# A nanobody against a cyanobacterial von Hippel-Lindau beta domain protein

The target was the von Hippel-Lindau disease tumour suppressor beta domain-containing protein from Cyanophyceae.

Target sequence: MSLKNCFWTSAVILGTFATLMPVPVLAQKKHPAEEIGIRSVNGNLSTSITFVNNRQQIVKVQWLDYRGKRKFYKTLSPSEQYDQQTYLTHPWLITDTSNNSLYLFFPDAQPRTIEIQ

Starting nanobody, numbered sequentially: QVQLQESGGGLVEAGGSLRLSCLGSGLISIIQVMGWFRQAPGKEREFVASIVIKGGTTNYADSVKGRFTISRDNAKNTVYLQMSSLKPEDTAVYYCAGLTVTLKFVWGQGTQVTVSS

Modelled complex:
């Protein structure tokens, strides 16, 4: 008698459940701060940030402008410091050299040192 | 690490009002921006409103300006969305979101808002 009368219930359909994500390829490359509407707002409270790159990789310091778009300001090598005049209502974005977002920082009313780790 | 819990969703007639609440717990100190997103059936999630924790700057999607107000209760780690002049187009699941210093989103589970005509 052949084994053809036995039903194999072991349907290993592993991986078939992860084969389709009908999400369109990201046609718009928004960073998370832009997605939640973060932008600079005019203000009169002048302050400063000292950025200190404590990473072993180069980072970029970028201002988020009044439309929430990135404006490049400075590349920081490992251990480099950079003093930036700014305003309390002006957010700053730190990216790697490929422009992947690493950190979002807001100034304080008092001068602030930010150690990028 | 951080948990967000929405409340206040429900059924409301067009022209009516509703207030959503979002309670944050856990390591809330890493959250720099709180906000609301919404997702209607068959549509992509969209930004509604945000509030920057430091300084209280608010931002709104154009579709809700003048009708919705985001606010925060400093003492209760709670963010509110006051919705007024509601339209059937406002029908969606509303999600509370927090943006961390590392640009990661933390999401609540969502609360349904249904606006009947």
């Amino acid at each position: 008698m052949s084994l053809k009368n036995c039903f194999w219930t072991s349907a290993v359909i592993l991986g078939t459940f992860a084969t389709l994500m009908p999400v369109p390829v990201l046609a718009q490359k928004k960073h998370p701060a832009e997605e939640i509407g973060i932008r600079s707002v005019n203000g009169n409270l002048s302050t400063s940030i000292t950025f200190v790159n404590n990473r072993q990789q180069i980072v970029k310091v970028q201002w988020l402008d009044y439309r929430g778009k990135r404006k490049f300001y400075k590349t920081l090598s490992p251990s480099e410091q950079y003093d930036q005049q700014t305003y309390l209502t002006h957010p700053w974005l730190i990216t790697d050299t490929s422009n992947n977002s690493l950190y979002l920082f807001f100034p304080d009313a008092q001068p602030r040192t930010i150690e990028i780790q | 690490q951080v948990q967000l819990q929405e409340s206040g969703g429900g059924l409301v007639e067009a022209g009516g009002s509703l207030r959503l609440s979002c309670l944050g717990s856990g390591l809330i100190s890493i959250i720099q921006v709180m906000g609301w997103f919404r997702q209607a059936p068959g549509k992509e999630r969209e930004f509604v409103a945000s509030i920057v924790i430091k300084g209280g700057t608010t931002n709104y999607a154009d579709s809700v300006k003048g009708r919705f107000t985001i606010s925060r209760d400093n003492a209760k780690n709670t963010v509110y969305l006051q919705m007024s002049s509601l339209k059937p187009e406002d029908t969606a699941v509303y999600y509370c979101a927090g943006l961390t210093v590392t640009l990661k989103f933390v999401w609540g589970q969502g609360t349904q808002v249904t606006v009947s005509s």

All structures and binding outcomes here were computed from modelled complexes, not measured.

## CDR2 and CDR3 contacts

With lysine in place of the binder's Ser50 and isoleucine in place of Val101, the variant was predicted to rank far below the starting design. Ser50 had hydrogen-bonded to the backbone of target Ile36, and Val101 to that of Leu104. The variant could not be placed reliably, perhaps because lysine was too long for the serine's site.

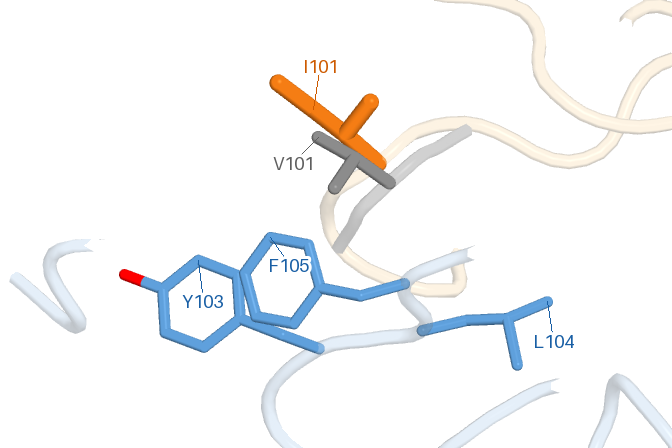
Isoleucine (orange) in place of Val101 (gray), overlaid on the earlier pose, with target Tyr103, Leu104 and Phe105 (blue). These views use one predicted model apiece and draw its polar contacts as dashes; only those that persist from model to model count as bonds in the text.

Phenylalanine in place of binder Leu99 and leucine in place of Phe105 brought a steep decline in predicted affinity. The original pair had covered the target's helical residues Pro32, Ala33, Glu35 and Ile36. No dependable pose emerged, suggesting that hydrophobicity without the same shape was insufficient.

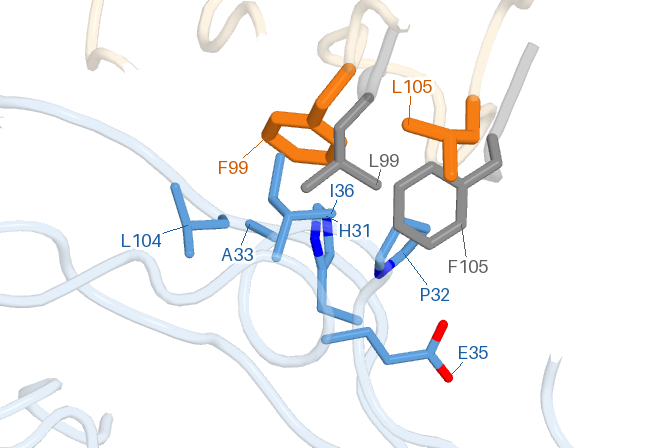
Phenylalanine at 99 and leucine at 105, with target Pro32, Ala33, Glu35 and Ile36.

Once glutamate replaced binder Thr57 and glycine replaced Leu103, the modelled interaction was severely undermined. Thr57 had touched target Val41, while Leu103 had nestled among Pro32, Leu93, Ser101, Tyr103 and Leu104. Neither replacement held a contact, the pose moved, and hold on target Ile36 and Gly37 slipped. Removing so well-surrounded a side chain plausibly cost an anchor.

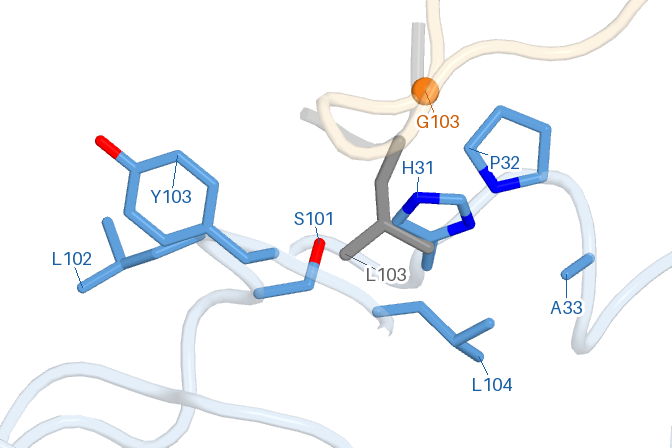
Glycine in place of Leu103, with target Pro32, Ser101, Tyr103 and Leu104.

The sequence with isoleucine in place of binder Val101 and glycine in place of Thr102 was predicted to bind more loosely. The backbone hydrogen bond to target Leu104 disappeared, as did Thr102's packing against target Tyr103. Glycine may have made this stretch of CDR3 too flexible.

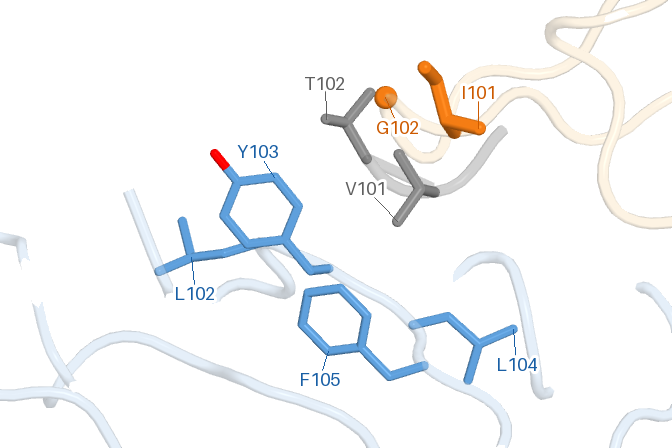
Isoleucine at 101 and glycine at 102, with target Tyr103, Leu104 and Phe105.

## CDR1 and the loops beside the target strand

With asparagine in place of binder Gln32 and isoleucine in place of Val101, the variant likely ranked alongside the starting design, which was retained. Both positions kept their hydrogen bonds to target Leu104, and the shorter amide still reached Phe106. Isoleucine at 101 was therefore tolerable here, pointing toward its partner mutations in the earlier losses.

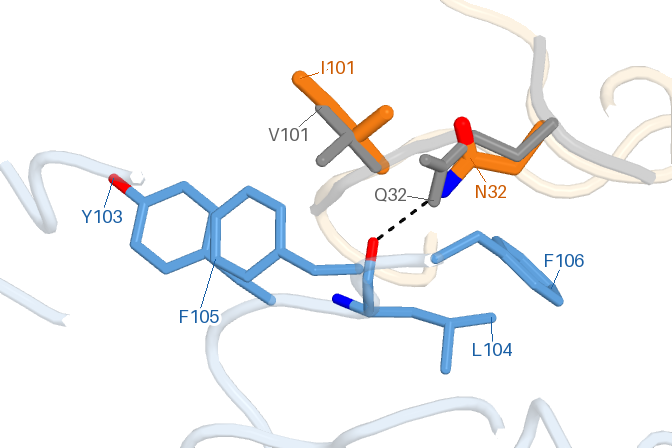
Asparagine at 32 and isoleucine at 101, with target Leu104, Phe105 and Phe106.

Arginine in place of binder Gly55, with isoleucine in place of Val101, sharply reduced predicted affinity. Where glycine had made no lasting contact, arginine reached target Leu88 and the backbone of Pro107, and position 101 kept its hydrogen bond. These contacts do not explain the loss, although the pose shifted and CDR2 may have needed glycine's flexibility.

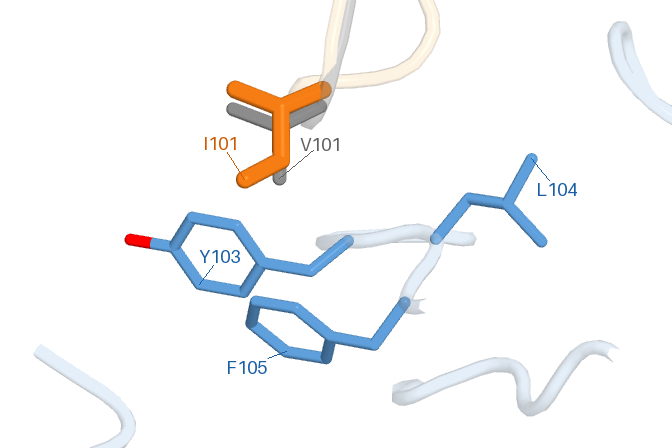
Isoleucine in place of Val101, with target Tyr103, Leu104 and Phe105.

Once tryptophan replaced binder Val33 and tyrosine replaced Leu103, the computed interaction was greatly weakened. Val33 had fitted among target Ile36, Ile38 and Phe106, and Leu103 between the helix and strands. The complex became uncertain, and either large ring could have overfilled its site.

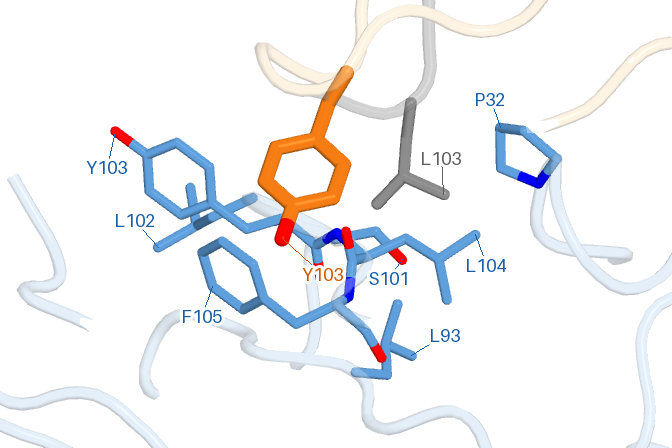
Tyrosine in place of Leu103, overlaid on the earlier pose, with target Pro32, Leu93 and Leu104.

## The target's helix and adjoining loop

The sequence with tyrosine in place of both binder Asn59 and Val101 was predicted to bind more tightly and became the best design so far. Asn59 had hydrogen-bonded to target Gly37 and Arg39; Tyr59 lay along Gly37, Ile38 and Arg39 and bonded to the Arg39 backbone. Tyr101 packed against target Tyr103 while preserving the Leu104 backbone bond. Broad rings may suit these surfaces, though their contributions were not separated.

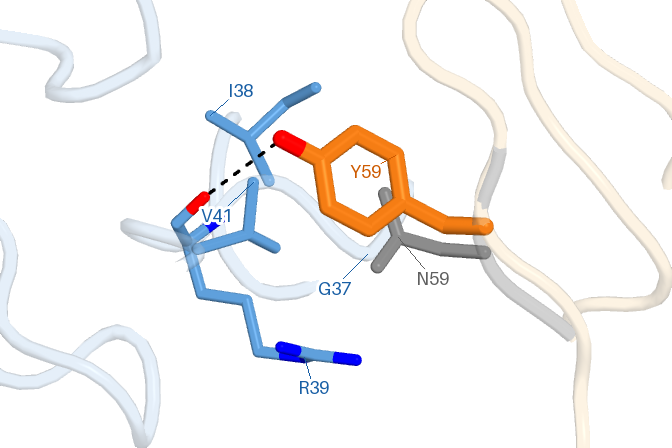
Tyrosine in place of Asn59, with target Gly37, Ile38, Arg39 and Val41.

With aspartate in place of binder Ala97 and tryptophan in place of Phe105, the variant was expected to rank far below the best design so far. Ala97's faint contact with target Ile36 vanished, and tryptophan kept Pro32 and Ile36 but lost Glu35. Binder Ser50 also let go of Ile36, and Phe47 of Gly37. Added charge or bulk may have pushed this patch apart.

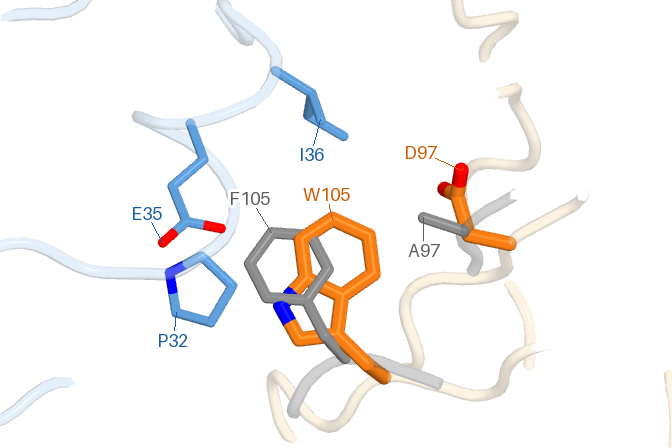
Aspartate at 97 and tryptophan at 105, with target Pro32, Glu35 and Ile36.

Predicted affinity fell steeply with serine in place of binder Thr102 and arginine in place of Phe105. Serine still touched target Tyr103. Arginine formed a salt bridge with target Glu35 but gave up the ring's packing on Pro32 and Ile36, probably a poor exchange on a largely nonpolar patch.

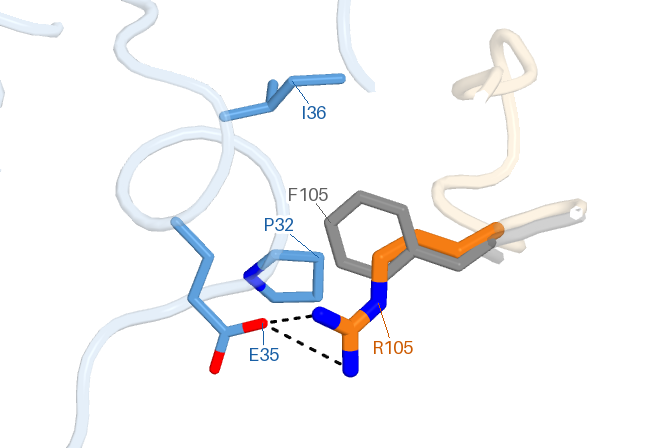
Arginine in place of Phe105, with target Pro32, Glu35 and Ile36.

Once tyrosine replaced binder Gly35 and phenylalanine replaced Leu103, the modelled interaction was badly undermined. Gly35 had just grazed target Ile36, while Leu103 was already closely surrounded. No reliable pose remained, consistent with too little room for a ring at one or both sites.

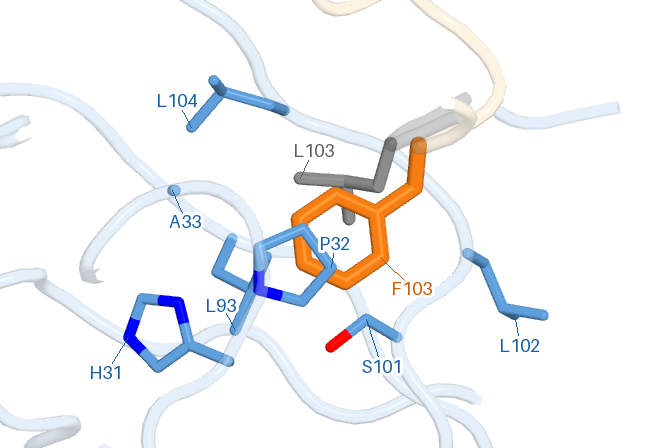
Phenylalanine in place of Leu103, overlaid on the earlier pose, with target Pro32, Leu93 and Leu104.

The sequence with proline in place of binder Ser50 and leucine in place of Tyr59 was predicted to bind much more loosely. The hydrogen bonds to the backbones of target Ile36 and Arg39 both went, as neither new side chain could donate one. Proline only brushed the target, and leucine retained just Ile38 of the tyrosine's partners.

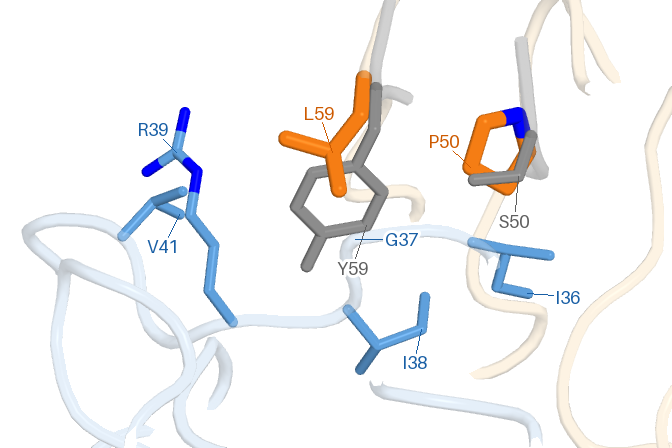
Proline at 50 and leucine at 59, with target Ile36, Gly37, Ile38 and Arg39.

With phenylalanine in place of binder Tyr101 and tyrosine in place of Phe105, the variant likely ranked level with the best design so far and was not adopted. Phe101 kept the contacts with target Tyr103 and Leu104, so the hydroxyl there seemed dispensable. Tyr105 lost target Glu35 but still covered Pro32 and Ile36, adding a hydrogen bond to the Pro32 backbone.

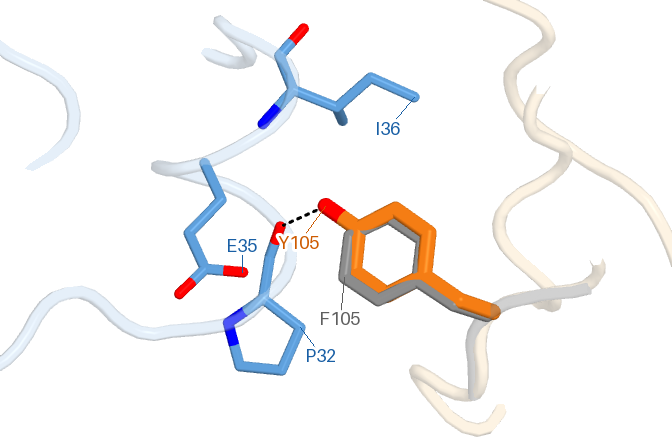
Tyrosine in place of Phe105, with target Pro32, Glu35 and Ile36.

Lysine in place of binder Gly35 and serine in place of Thr102 caused a large drop in computed affinity. The original residues had lain beside target Ile36 and Tyr103, respectively, but the variant had no trustworthy pose. Serine had earlier preserved the Tyr103 contact, making a long, charged side chain at 35 the likelier obstacle.

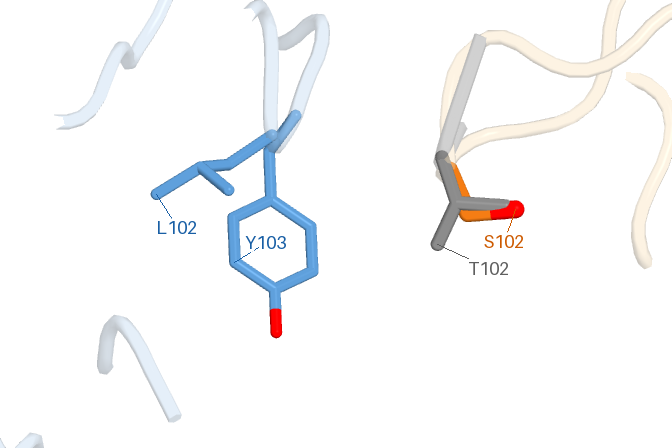
Serine in place of Thr102, overlaid on the earlier pose, with target Leu102 and Tyr103.

Once isoleucine replaced binder Tyr101 and histidine replaced Phe105, the predicted interaction was much weaker. Isoleucine only skimmed the target strand, without the Leu104 backbone bond. Histidine touched target Pro32 and Glu35 but missed Ile36, perhaps being too small and polar to cover it.

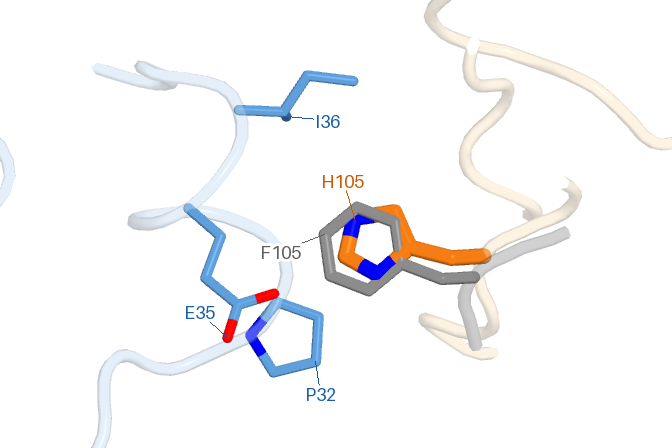
Histidine in place of Phe105, with target Pro32, Glu35 and Ile36.

## The Arg39 loop and the helix–strand pocket

The sequence with glutamine in place of binder Tyr59 and glutamate in place of Leu99 was expected to bind far more loosely. No convincing complex formed. Besides removing the ring from the target's Arg39 loop, the mutations put a charge where leucine had met nonpolar Pro32, Ala33 and Ile36, a probable mismatch.

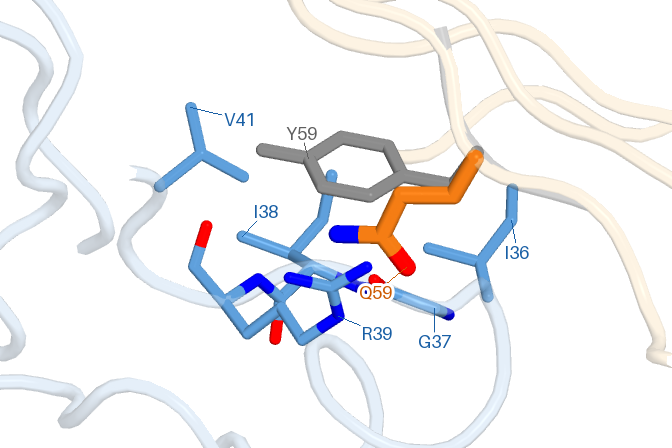
Glutamine in place of Tyr59, overlaid on the earlier pose, with target Gly37, Ile38 and Arg39.

With arginine in place of binder Tyr59 and glutamine in place of Leu103, the variant was predicted to rank far below the best design so far. Its placement was uncertain. Arginine may have been repelled by target Arg39, and glutamine's amide may have suited leucine's mostly hydrophobic pocket poorly.

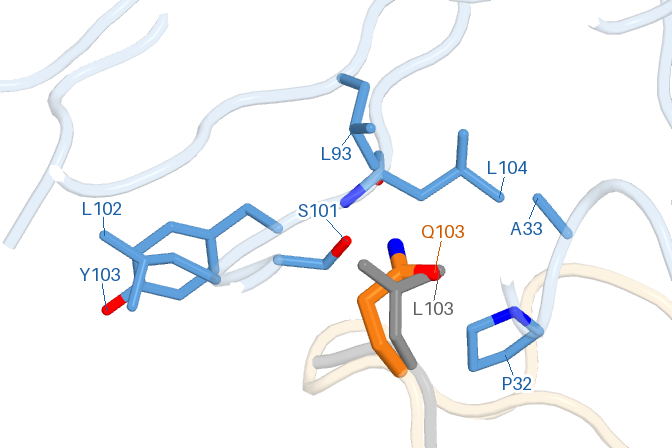
Glutamine in place of Leu103, overlaid on the earlier pose, with target Pro32, Leu93 and Leu104.

Arginine in place of binder Lys54 and isoleucine in place of Leu103 improved predicted affinity, and this variant became the best design so far. Arg54 kept the salt bridge to target Asp108 and added packing against Phe106 and Arg112, despite the latter's like charge. Ile103 stayed in the pocket, exchanging target Ala33 and Leu93 for His31. Either arginine's broad, flat tip or isoleucine's different branching could have improved the fit.

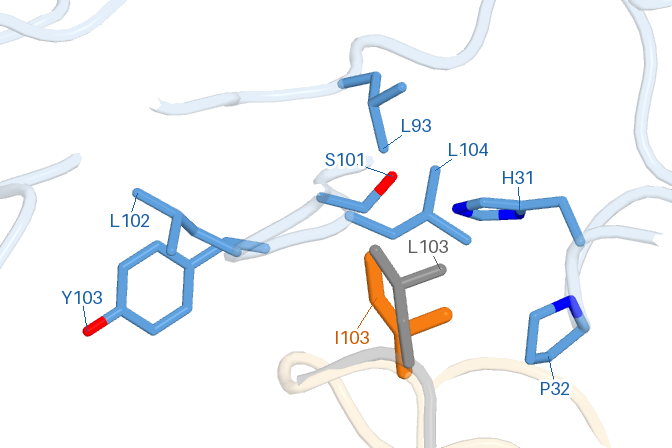
Isoleucine in place of Leu103, with target His31, Pro32, Leu93 and Leu104.

Once phenylalanine replaced binder Val52 and glutamine replaced Tyr59, the modelled interaction was strongly undermined, and neither mutation was kept. Phe52 added target Ile38 to valine's contact with Phe106. Gln59, however, made only glancing contacts and lacked the bond to the Arg39 backbone, again suggesting that this loop favored the tyrosine.

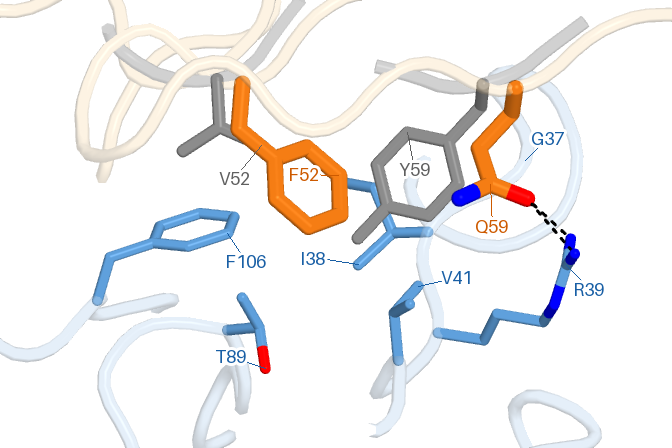
Phenylalanine at 52 and glutamine at 59, with target Gly37, Ile38, Arg39 and Phe106.

## The interface as a whole

The best design overall carried Arg54, Tyr59, Tyr101 and Ile103. It had a confidently modelled interface and was predicted to bind far better than the starting nanobody.

Final sequence: QVQLQESGGGLVEAGGSLRLSCLGSGLISIIQVMGWFRQAPGKEREFVASIVIRGGTTYYADSVKGRFTISRDNAKNTVYLQMSSLKPEDTAVYYCAGLTYTIKFVWGQGTQVTVSS

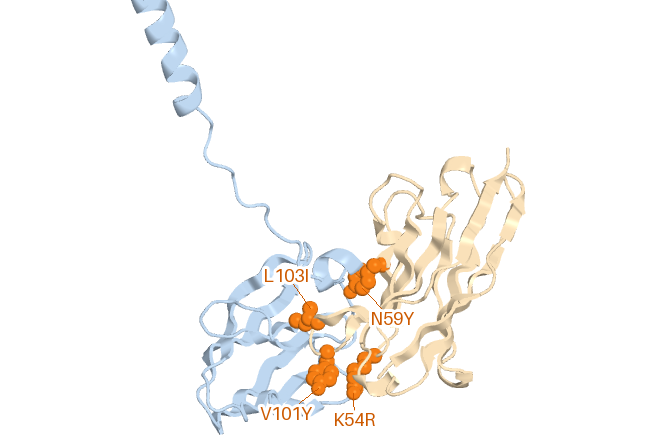
The final complex, with the target pale blue, the binder pale orange and the mutated side chains as orange spheres.

Because mutations came in pairs, preferences at single positions remain inferences. The predictions favored nonpolar coverage of the target's helix around Pro32 and Ile36, with leucine at binder position 99, phenylalanine or tyrosine at 105, and isoleucine or leucine in the pocket at 103. Binder Val33, Phe37, Phe47 and Val52 completed the packing from Ile36 across to Phe106.

Along the target's backbone, the models favored serine at binder position 50 for Ile36, tyrosine at 59 for Arg39, and an amide at 32 for Leu104. They also favored an aromatic residue at 101 that kept its own backbone bond to Leu104, supported by Thr102. A positive side chain at 54, arginine in the best design, suited target Asp108.

The predictions argued against bulk at binder positions 33, 35, 50 and 55, charge at 97, 99 or 105, and glycine, glutamine or rings at 103. Above all, they disfavored giving up snug nonpolar packing or backbone hydrogen bonds, even for a new salt bridge.